# Fitting a minibinder to a LuxR-family regulator

An aspartate projects from a loop at one side of this binding site, placing a negative charge near a methionine and the oily face of a helix. The target is a two-component transcriptional regulator of the LuxR family from Roseivirga pacifica, and the sequence used may cover just one domain.

Target sequence: MNTIKVGLVDDHELFREGIKLLMSRIEETELVFDVGSGIAALEELKSTMPDVLLLDLDMPGKNGVDTFQEARELYPNLKVIILTMHSEERMISYLMEMGVNGYLMKDSNRETLRNAILNVYEKGIYYSEEVSKAMLEGLKRKTRLTPRVGQKIVLSAREQEVLELVAEGYSNKEIAEKLFISSRTVDGHRTNILQKFDVHNTAKLVMEAVRKGFLAG

Starting binder, 92 residues: GKLSSEEKYAYLGYELTSLVVLGHSKDPKVVERAKKKFEEISIERDAEKLKKILEEFPEAKEFYKKIVEGLKKIPLKRAKEVAEALEKVLNQ

Predicted starting complex, target first:
């Protein structure tokens, strides 16, 4: 069997060093590139095509979801394993439904990582117990909830201004001063924005707003 | 079977770099998972593994120094204990 060509995309340099070392001991694999960003990954894919791409979700700039979608559009046969710290059932089910070939935690042991690569290469998919549980829970949620994909979020002009200043890290007092409104009014806008995006904290709000096109990434 | 020295080097390194990444997470669920994994570490066993690794692969010292620096910055008591023990081996 020829070696399986593997590409690695992860913004954690030390983790990339650990994976490179591990791959040197998995005789079925060859790491053909490792890069620190989605942008670098898409550039590398123009000249170096792996059989399997290990892709991190939480990268600055172009995140892993966006990177996957663009890579799949350009290279429909490229097999992708998400390798991430995220354990959220909704994220797992969402990515598997988009057609990622596997989903692993970064703390997966060496045998789990090896098996995922081999199965994705040979069979196009890797099922783990975590993935199976997340997909089952995701199906339960879809049965109870109308899918939110394609749902339109409408922000008022003032809500958009508040969102932008929140994303820049300004406090309610600072936003109030910049927009010439009361801090209580700012708090009301933040609450409305959180409700419209169906999130419970500012960090998730900013991430979701970038994903849906309300903020520049 | 039995692991070669090269495999011991690779597997310890991978395991610890994974823990460094988990321990620096801002997601409380990930940090709790990291905490459990750090509690499962045998410090004595890992220190012994590192000592043997360094005897055969002195060049590994810089890689493991980076790991120790990462572990020291994790706000978990057990991670700092692991870092201190491995640092003692690195300074021998």
């Amino acid at each position: 069997m020829n070696t399986i060509k593997v590409g690695l995309v992860d913004d954690h340099e030390l983790f990339r060093e650990g994976i490179k070392l591990l791959m040197s001991r998995i005789e079925e694999t060859e790491l053909v590139f490792d890069v620190g960003s989605g942008i670098a990954a898409l550039e590398e894919l123009k000249s170096t095509m792996p059989d399997v791409l290990l892709l991190d979700l939480d990268m600055p700039g172009k995140n892993g979801v966006d990177t996957f979608q663009e890579a799949r559009e350009l290279y429909p046969n490229l097999k992708v394993i998400i390798l991430t710290m995220h354990s959220e059932e909704r994220m797992i089910s969402y990515l598997m439904e988009m057609g990622v070939n596997g989903y692993l935690m970064k703390d997966s042991n060496r045998e789990t990582l090896r098996n995922a690569i081999l199965n994705v290469y040979e069979k196009g998919i890797y099922y783990s117990e975590e993935v199976s549980k997340a997909m089952l829970e995701g199906l339960k949620r879809k049965t109870r909830l109308t899918p939110r994909v394609g749902q339109k979020i409408v922000l008022s002009a003032r809500e958009q201004e508040v969102l932008e200043l929140v994303a820049e890290g300004y406090s309610n007092k600072e936003i109030a001063e910049k927009l010439f409104i009361s801090s209580r009014t700012v708090d009301g806008h933040r609450t409305n924005i959180l409700q419209k995006f169906d999130v419970h904290n500012t960090a998730k709000l900013v991430m979701e707003a970038v994903r849906k096109g309300f903020l520049a990434g | 079977g039995k692991l070669s020295s090269e495999e011991k080097y690779a597997y310890l390194g991978y395991e610890l770099t994974s823990l460094v990444v988990l321990g620096h997470s801002k997601d409380p669920k990930v940090v709790e998972r990291a905490k459990k994994k750090f509690e499962e570490i045998s410090i004595e066993r890992d220190a012994e593994k590192l000592k043997k690794i360094l005897e055969e692969f002195p060049e590994a010292k810089e890689f493991y120094k980076k790991i120790v620096e990462g572990l020291k910055k994790i706000p978990l008591k057990r991670a700092k204990e692991v870092a201190e023990a491995l640092e003692k081996v690195l300074n021998q």

Nothing here was measured, and every structure and effect on binding is a computational prediction.

In the starting model, the binder's first helix lay across target Leu14, Phe15, Gly18, Ile19, Leu21 and Leu22, with its near end beside target Arg25 and Arg110. Its second helix faced the target loops bearing Met85 and that aspartate, Asp107, while its fourth helix covered the flank around target Leu14 and Glu17. A script chose the edits, applying each pair to the best design so far.

## 1. L22M and R33A

Binder Leu22, on the first helix, rested against target Asp107. Binder Arg33, on the second, formed a salt bridge with that aspartate and a hydrogen bond to the backbone of target Met85. Replacing both gave a large predicted loss. The methionine leaned toward target Met85, and the alanine held no lasting contact. Losing a positive partner for Asp107 probably contributed.

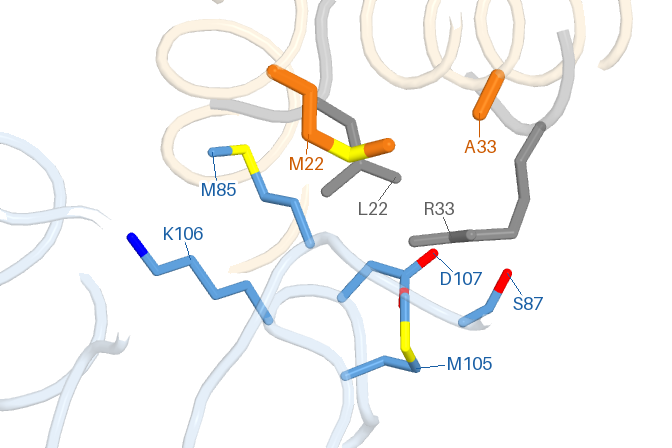
L22M and R33A near target Met85 and Asp107, with old side chains in gray, new ones in orange and target residues in blue. Each close-up shows one of several predicted models, with close polar atoms joined by dashes; the description keeps to bonds found in a majority of the models.

## 2. Y9Q and Y14L

On the binder's first helix, Tyr9 touched target Leu21, while Tyr14 sat among target Phe15, Gly18, Ile19 and Leu22 and hydrogen-bonded to the backbone of Lys106 and Ser108. The predicted effect was strongly negative. Glutamine only grazed Leu21, and leucine kept just Ile19 and Leu22. With less reach and no hydroxyl, leucine presumably could not link the target's helix and loop as tyrosine had.

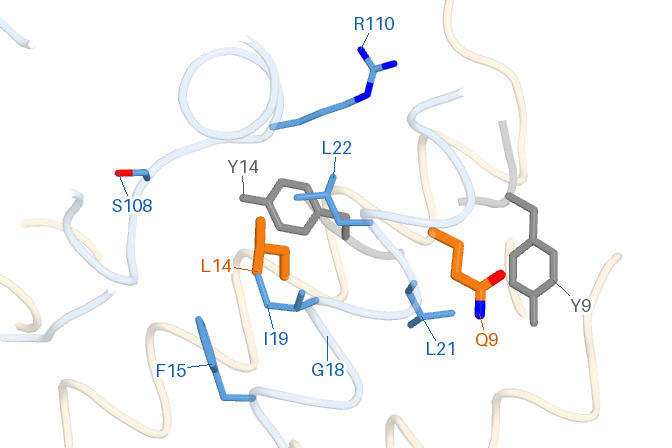
Y14L and Y9Q with target Phe15, Gly18, Ile19, Leu21, Leu22 and Ser108.

## 3. S25W and R33M

Ser25, in a binder loop, touched target Met85, and binder Arg33 engaged both Met85 and Asp107. This design was far inferior by the score. It could not be placed reliably on the target, so its contacts offer no explanation. Crowding by tryptophan and loss of the arginine's charge are both plausible causes.

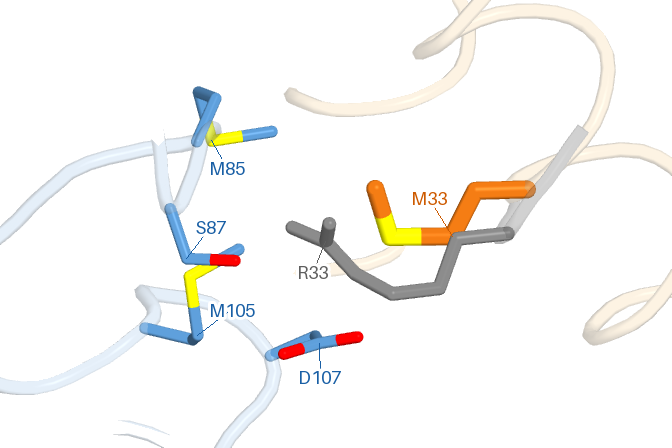
R33M beside target Met85, Ser87, Met105 and Asp107.

## 4. A10L and L22N

Binder Ala10 tucked the first helix against target Leu21 and Arg25, and binder Leu22 lay on target Asp107. These edits were expected to hurt badly. The model found no trustworthy arrangement for the complex, leaving only the guess that leucine was too large for the alanine's space.

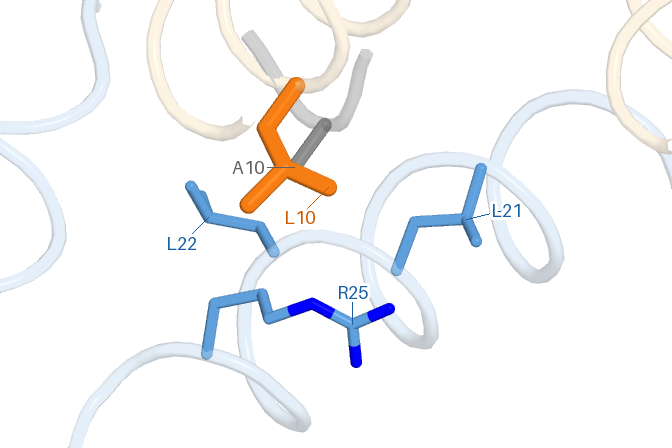
A10L with target Leu21, Leu22 and Arg25.

## 5. V30M and F63N

Val30, on the binder's second helix, touched target Met85, and Phe63, on its fourth, covered target Leu14, Glu17 and Leu21. A large predicted loss followed, and the binder's placement became uncertain. A small polar amide seems a poor substitute for a ring lying over leucines, although the methionine may have shared the blame.

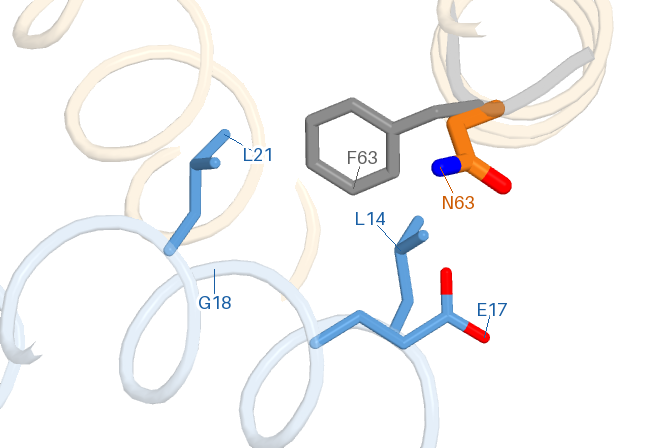
F63N, with the variant laid onto the earlier design's pose, near target Leu14, Glu17, Gly18 and Leu21.

## 6. E6K and K66A

Both original residues formed salt bridges: Glu6 on the binder's first helix with target Arg25, and Lys66 on its fourth with target Glu17. Lys66 also lay along target Leu14. The predicted effect was sharply negative. The new lysine only brushed Arg25, and the alanine scarcely reached Leu14. The likely cost was the loss of these charge pairs, together with a positive charge set beside an arginine.

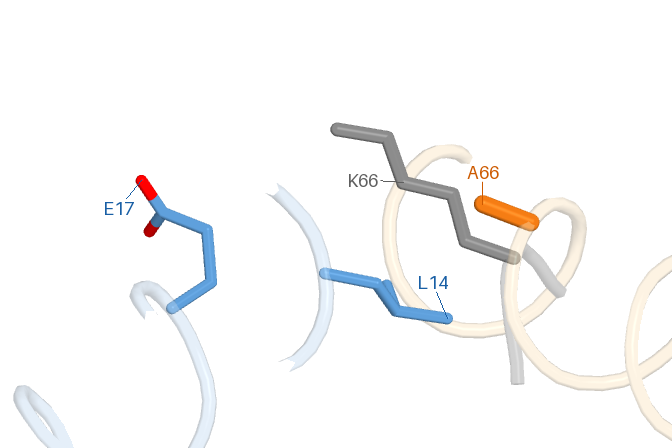
K66A next to target Leu14 and Glu17.

## 7. Y11F and R33T

Tyr11, on the binder's first helix, contacted target Leu22 and Arg110, while binder Arg33 bridged to target Asp107. By the score, the result was much inferior. Phenylalanine kept the tyrosine's contacts and added target Arg25, but threonine made no consistent contact. That points toward the missing arginine as the cause, though neither edit was tested alone.

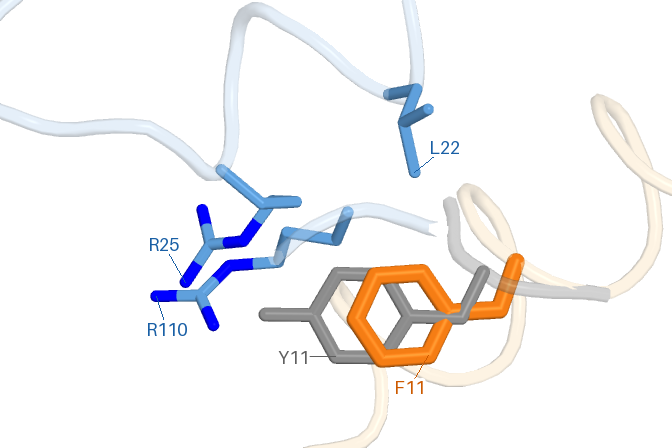
Y11F among target Leu22, Arg25 and Arg110.

## 8. Y11R and T17I

Binder Tyr11 lay against target Leu22 and Arg110, and binder Thr17, midway along the first helix, against target Leu14 and Gly18. The pair brought a heavy predicted loss. There was no dependable model of the complex to inspect, but an arginine so near target Arg110 might well have been repelled.

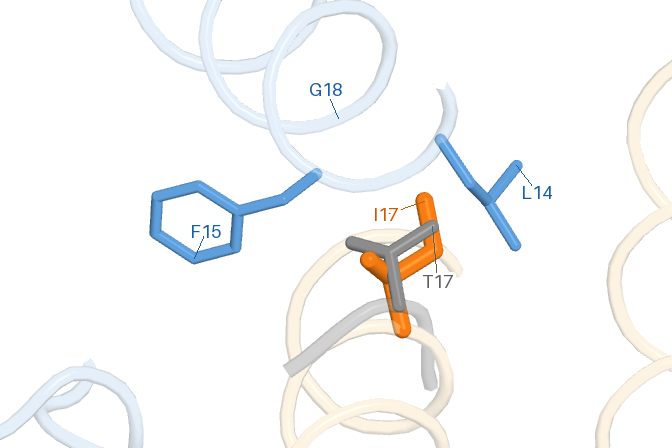
T17I with target Leu14, Phe15 and Gly18.

## 9. T17V and V20W

Binder Thr17 touched target Leu14 and Gly18, whereas binder Val20, a turn farther on, hardly reached Leu14. The predicted effect was negative, though less severe than in the earlier designs. Valine met target Leu14 and Phe15, and tryptophan spread over His12 and Leu14. These reasonable-looking contacts do not explain the loss. The starting binder remained the best design so far.

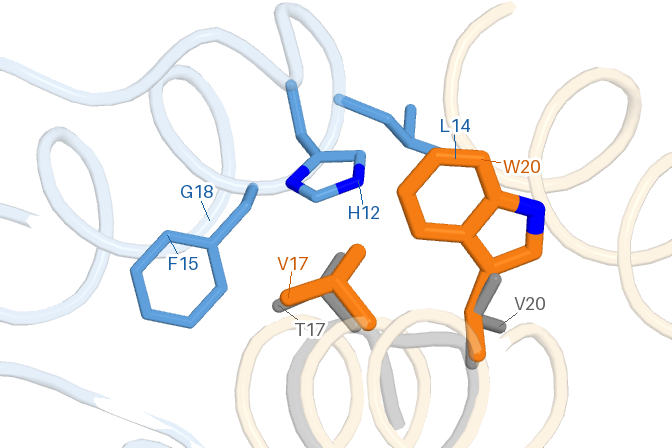
T17V and V20W beside target His12, Leu14, Phe15 and Gly18.

## 10. Y11D and L22F

Binder Tyr11 rested on target Leu22 and Arg110, and binder Leu22 touched only target Asp107. This design gave a predicted gain, and both edits were carried forward.

The aspartate formed a salt bridge with target Arg110, and binder Glu7 now did so too. The phenylalanine stretched across target Met85, Met105, Lys106 and Asp107, although binder Arg33 gave up its hydrogen bond to the Met85 backbone. Better charge matching at one end of the helix and fuller packing at the other could each have helped.

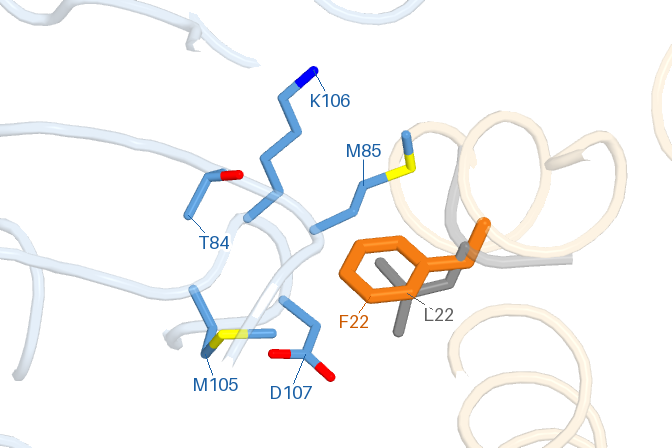
L22F against target Met85, Met105, Lys106 and Asp107.

## 11. E7G and R33H

In the best design so far, binder Glu7 touched target Arg25 and paired with Arg110, while binder Arg33 lay on target Met105 and paired with Asp107. Changing them was expected to hurt considerably. Glycine made almost no contact with the arginines, and histidine offered Asp107 a hydrogen bond in place of a salt bridge. Weaker charge pairing is the likely reason, and glycine may also have loosened the first helix.

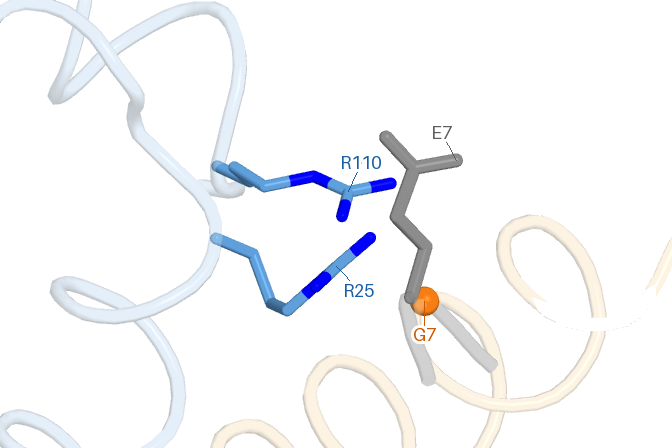
E7G near target Arg25 and Arg110.

## 12. L3R and V21F

Leu3, in the binder's opening loop, only skimmed target Arg110. Val21, on its first helix, nestled among target His12, Phe15 and Met85. The predicted loss was large. Arginine made a glancing contact with target Glu27, phenylalanine kept only His12, and binder Glu7 lost its salt bridge to target Arg110. The ring was probably too big for the valine's niche, and the added positive charge may have disturbed the nearby pairing.

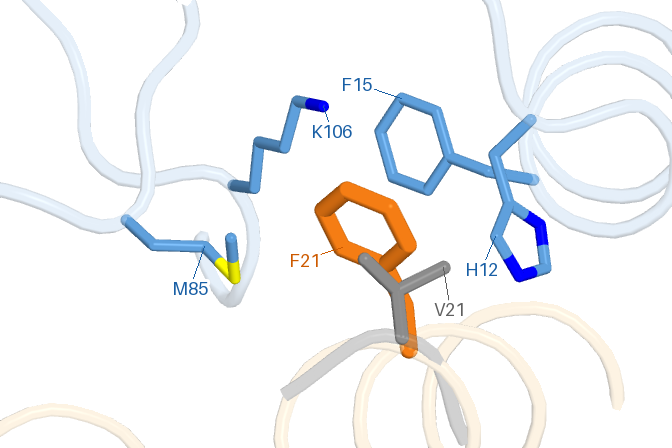
V21F with target His12, Phe15, Met85 and Lys106.

## 13. Y14I and V20A

Binder Tyr14 still spanned the target's hydrophobic helix face and the backbone of Lys106 and Ser108, and binder Val20 now rested on target Leu14. The edited design was far inferior by the score. Isoleucine preserved the contacts with the target helix but lost the hydrogen bonds, and alanine fell almost out of reach of Leu14. As in design 2, this suggests that hydrophobic bulk alone did not replace the tyrosine.

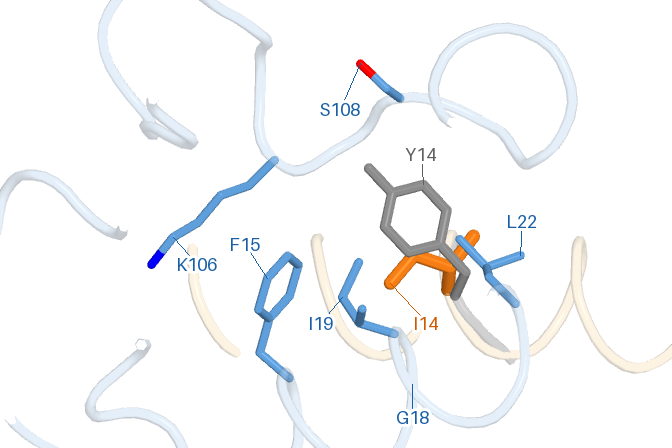
Y14I, with the old binder laid onto the new pose, among target Phe15, Gly18, Ile19, Leu22, Lys106 and Ser108.

## 14. T17V and S18N

Binder Thr17 contacted target Leu14 and Gly18, and its neighbor Ser18 at this stage touched target Phe15. The predicted effect was positive, and this became the best design so far.

Valine settled on target Leu14 and Phe15. Asparagine reached target Lys106 and Asp107 and hydrogen-bonded to the Lys106 backbone, as serine had in the starting model. These contacts apparently outweighed the loss of binder Glu6's salt bridge to target Arg25 and binder Tyr14's hydrogen bond to target Ser108. T17V had also appeared in the inferior design 9, so the difference probably lay in its partner edit or the changed background.

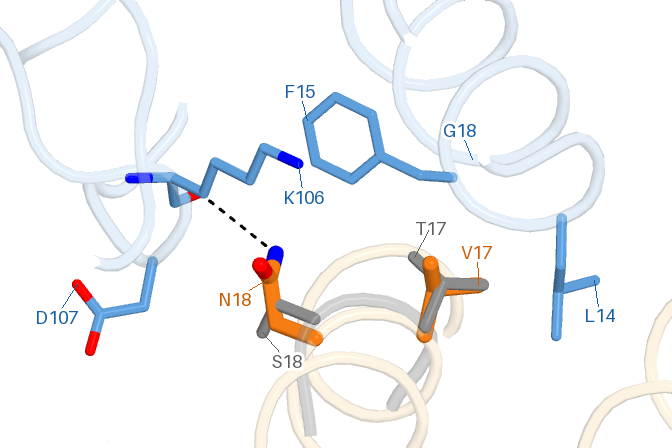
T17V and S18N, with the old binder laid onto the new pose, beside target Leu14, Phe15, Lys106 and Asp107.

## 15. E7D and H24E

Binder Glu7 touched target Arg25 and Arg110 but formed a salt bridge only with the latter. His24, at the far end of the same binder helix, had no stable partner. The edits were expected to help, and both were kept.

The shorter aspartate paired with both arginines, the glutamate hydrogen-bonded to target His12, and binder Ser4 picked up a hydrogen bond to target Arg25. Because E7D preserved the charge, any benefit from it presumably came from better placement of the carboxylate.

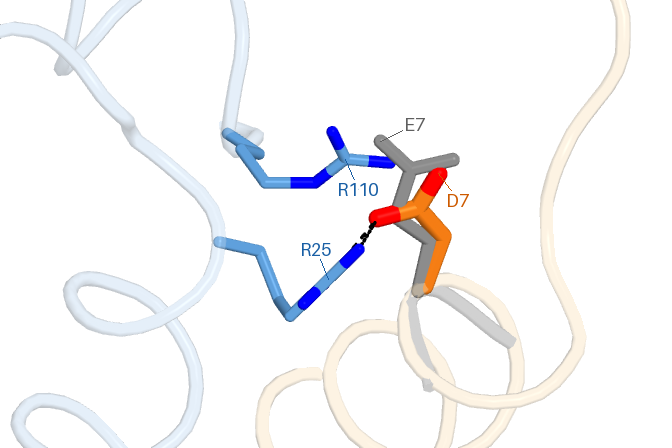
E7D with target Arg25 and Arg110.

## 16. N18H and F63V

Binder Asn18 bonded to the backbone of target Lys106 and touched Asp107, while binder Phe63 covered target Leu14, Glu17, Gly18 and Leu21. The outcome was a large predicted loss, and neither edit was kept. Histidine stayed against Asp107 without the hydrogen bond. Valine had no sustained contact, and binder Ile67 also came away from target Leu14, suggesting that the ring had helped seat the fourth helix.

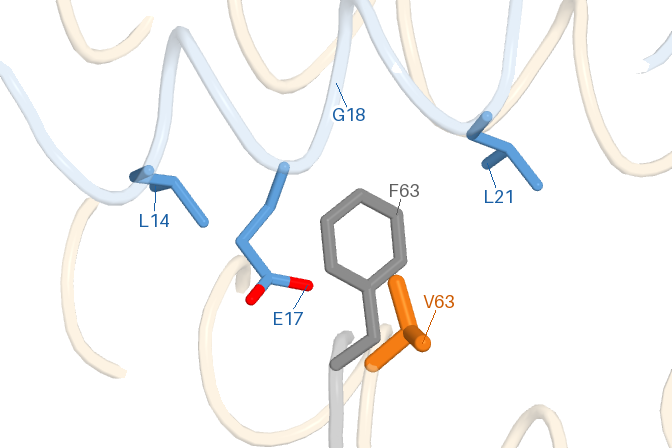
F63V near target Leu14, Glu17, Gly18 and Leu21.

## What this target wants from a binder

The best design overall was design 15, carrying E7D, Y11D, T17V, S18N, L22F and H24E. It was far superior to the start by the score, and its interface was modelled with confidence.

Final sequence: GKLSSEDKYADLGYELVNLVVFGESKDPKVVERAKKKFEEISIERDAEKLKKILEEFPEAKEFYKKIVEGLKKIPLKRAKEVAEALEKVLNQ

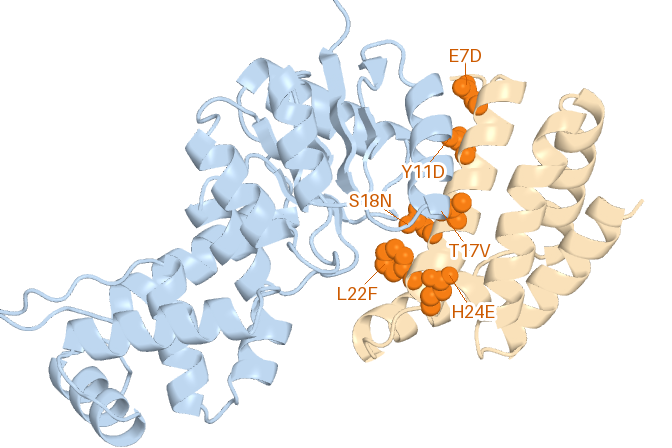
The whole final complex, with the target in pale blue, the binder in pale orange and side chains that differ from the start as orange spheres.

Since edits always came in pairs, the preferences of single positions are inferences. The predictions favor a first helix centered on binder Tyr14, whose ring lies on the target's hydrophobic face while its hydroxyl reaches the loop backbone. Around it they favor compact nonpolar side chains at binder positions 10, 17, 20 and 21, an asparagine at 18 for the backbone of target Lys106, and a phenylalanine at 22 across target Met85 and Met105. Binder Phe63 supplies another broad ring over target Leu14 and Leu21.

At the rim, the predictions favor complementary polar groups: binder aspartates at 7 and 11 for the patch formed by target Arg25 and Arg110, binder Glu24 for target His12, binder Arg33 and the unedited Lys37 for target Asp107, and binder Lys66 for target Glu17. They argue against adding positive charge near the target's arginines, giving up binder Arg33, trading the rings at binder positions 14 and 63 for smaller side chains, or forcing bulky residues into binder positions 10, 20 and 21.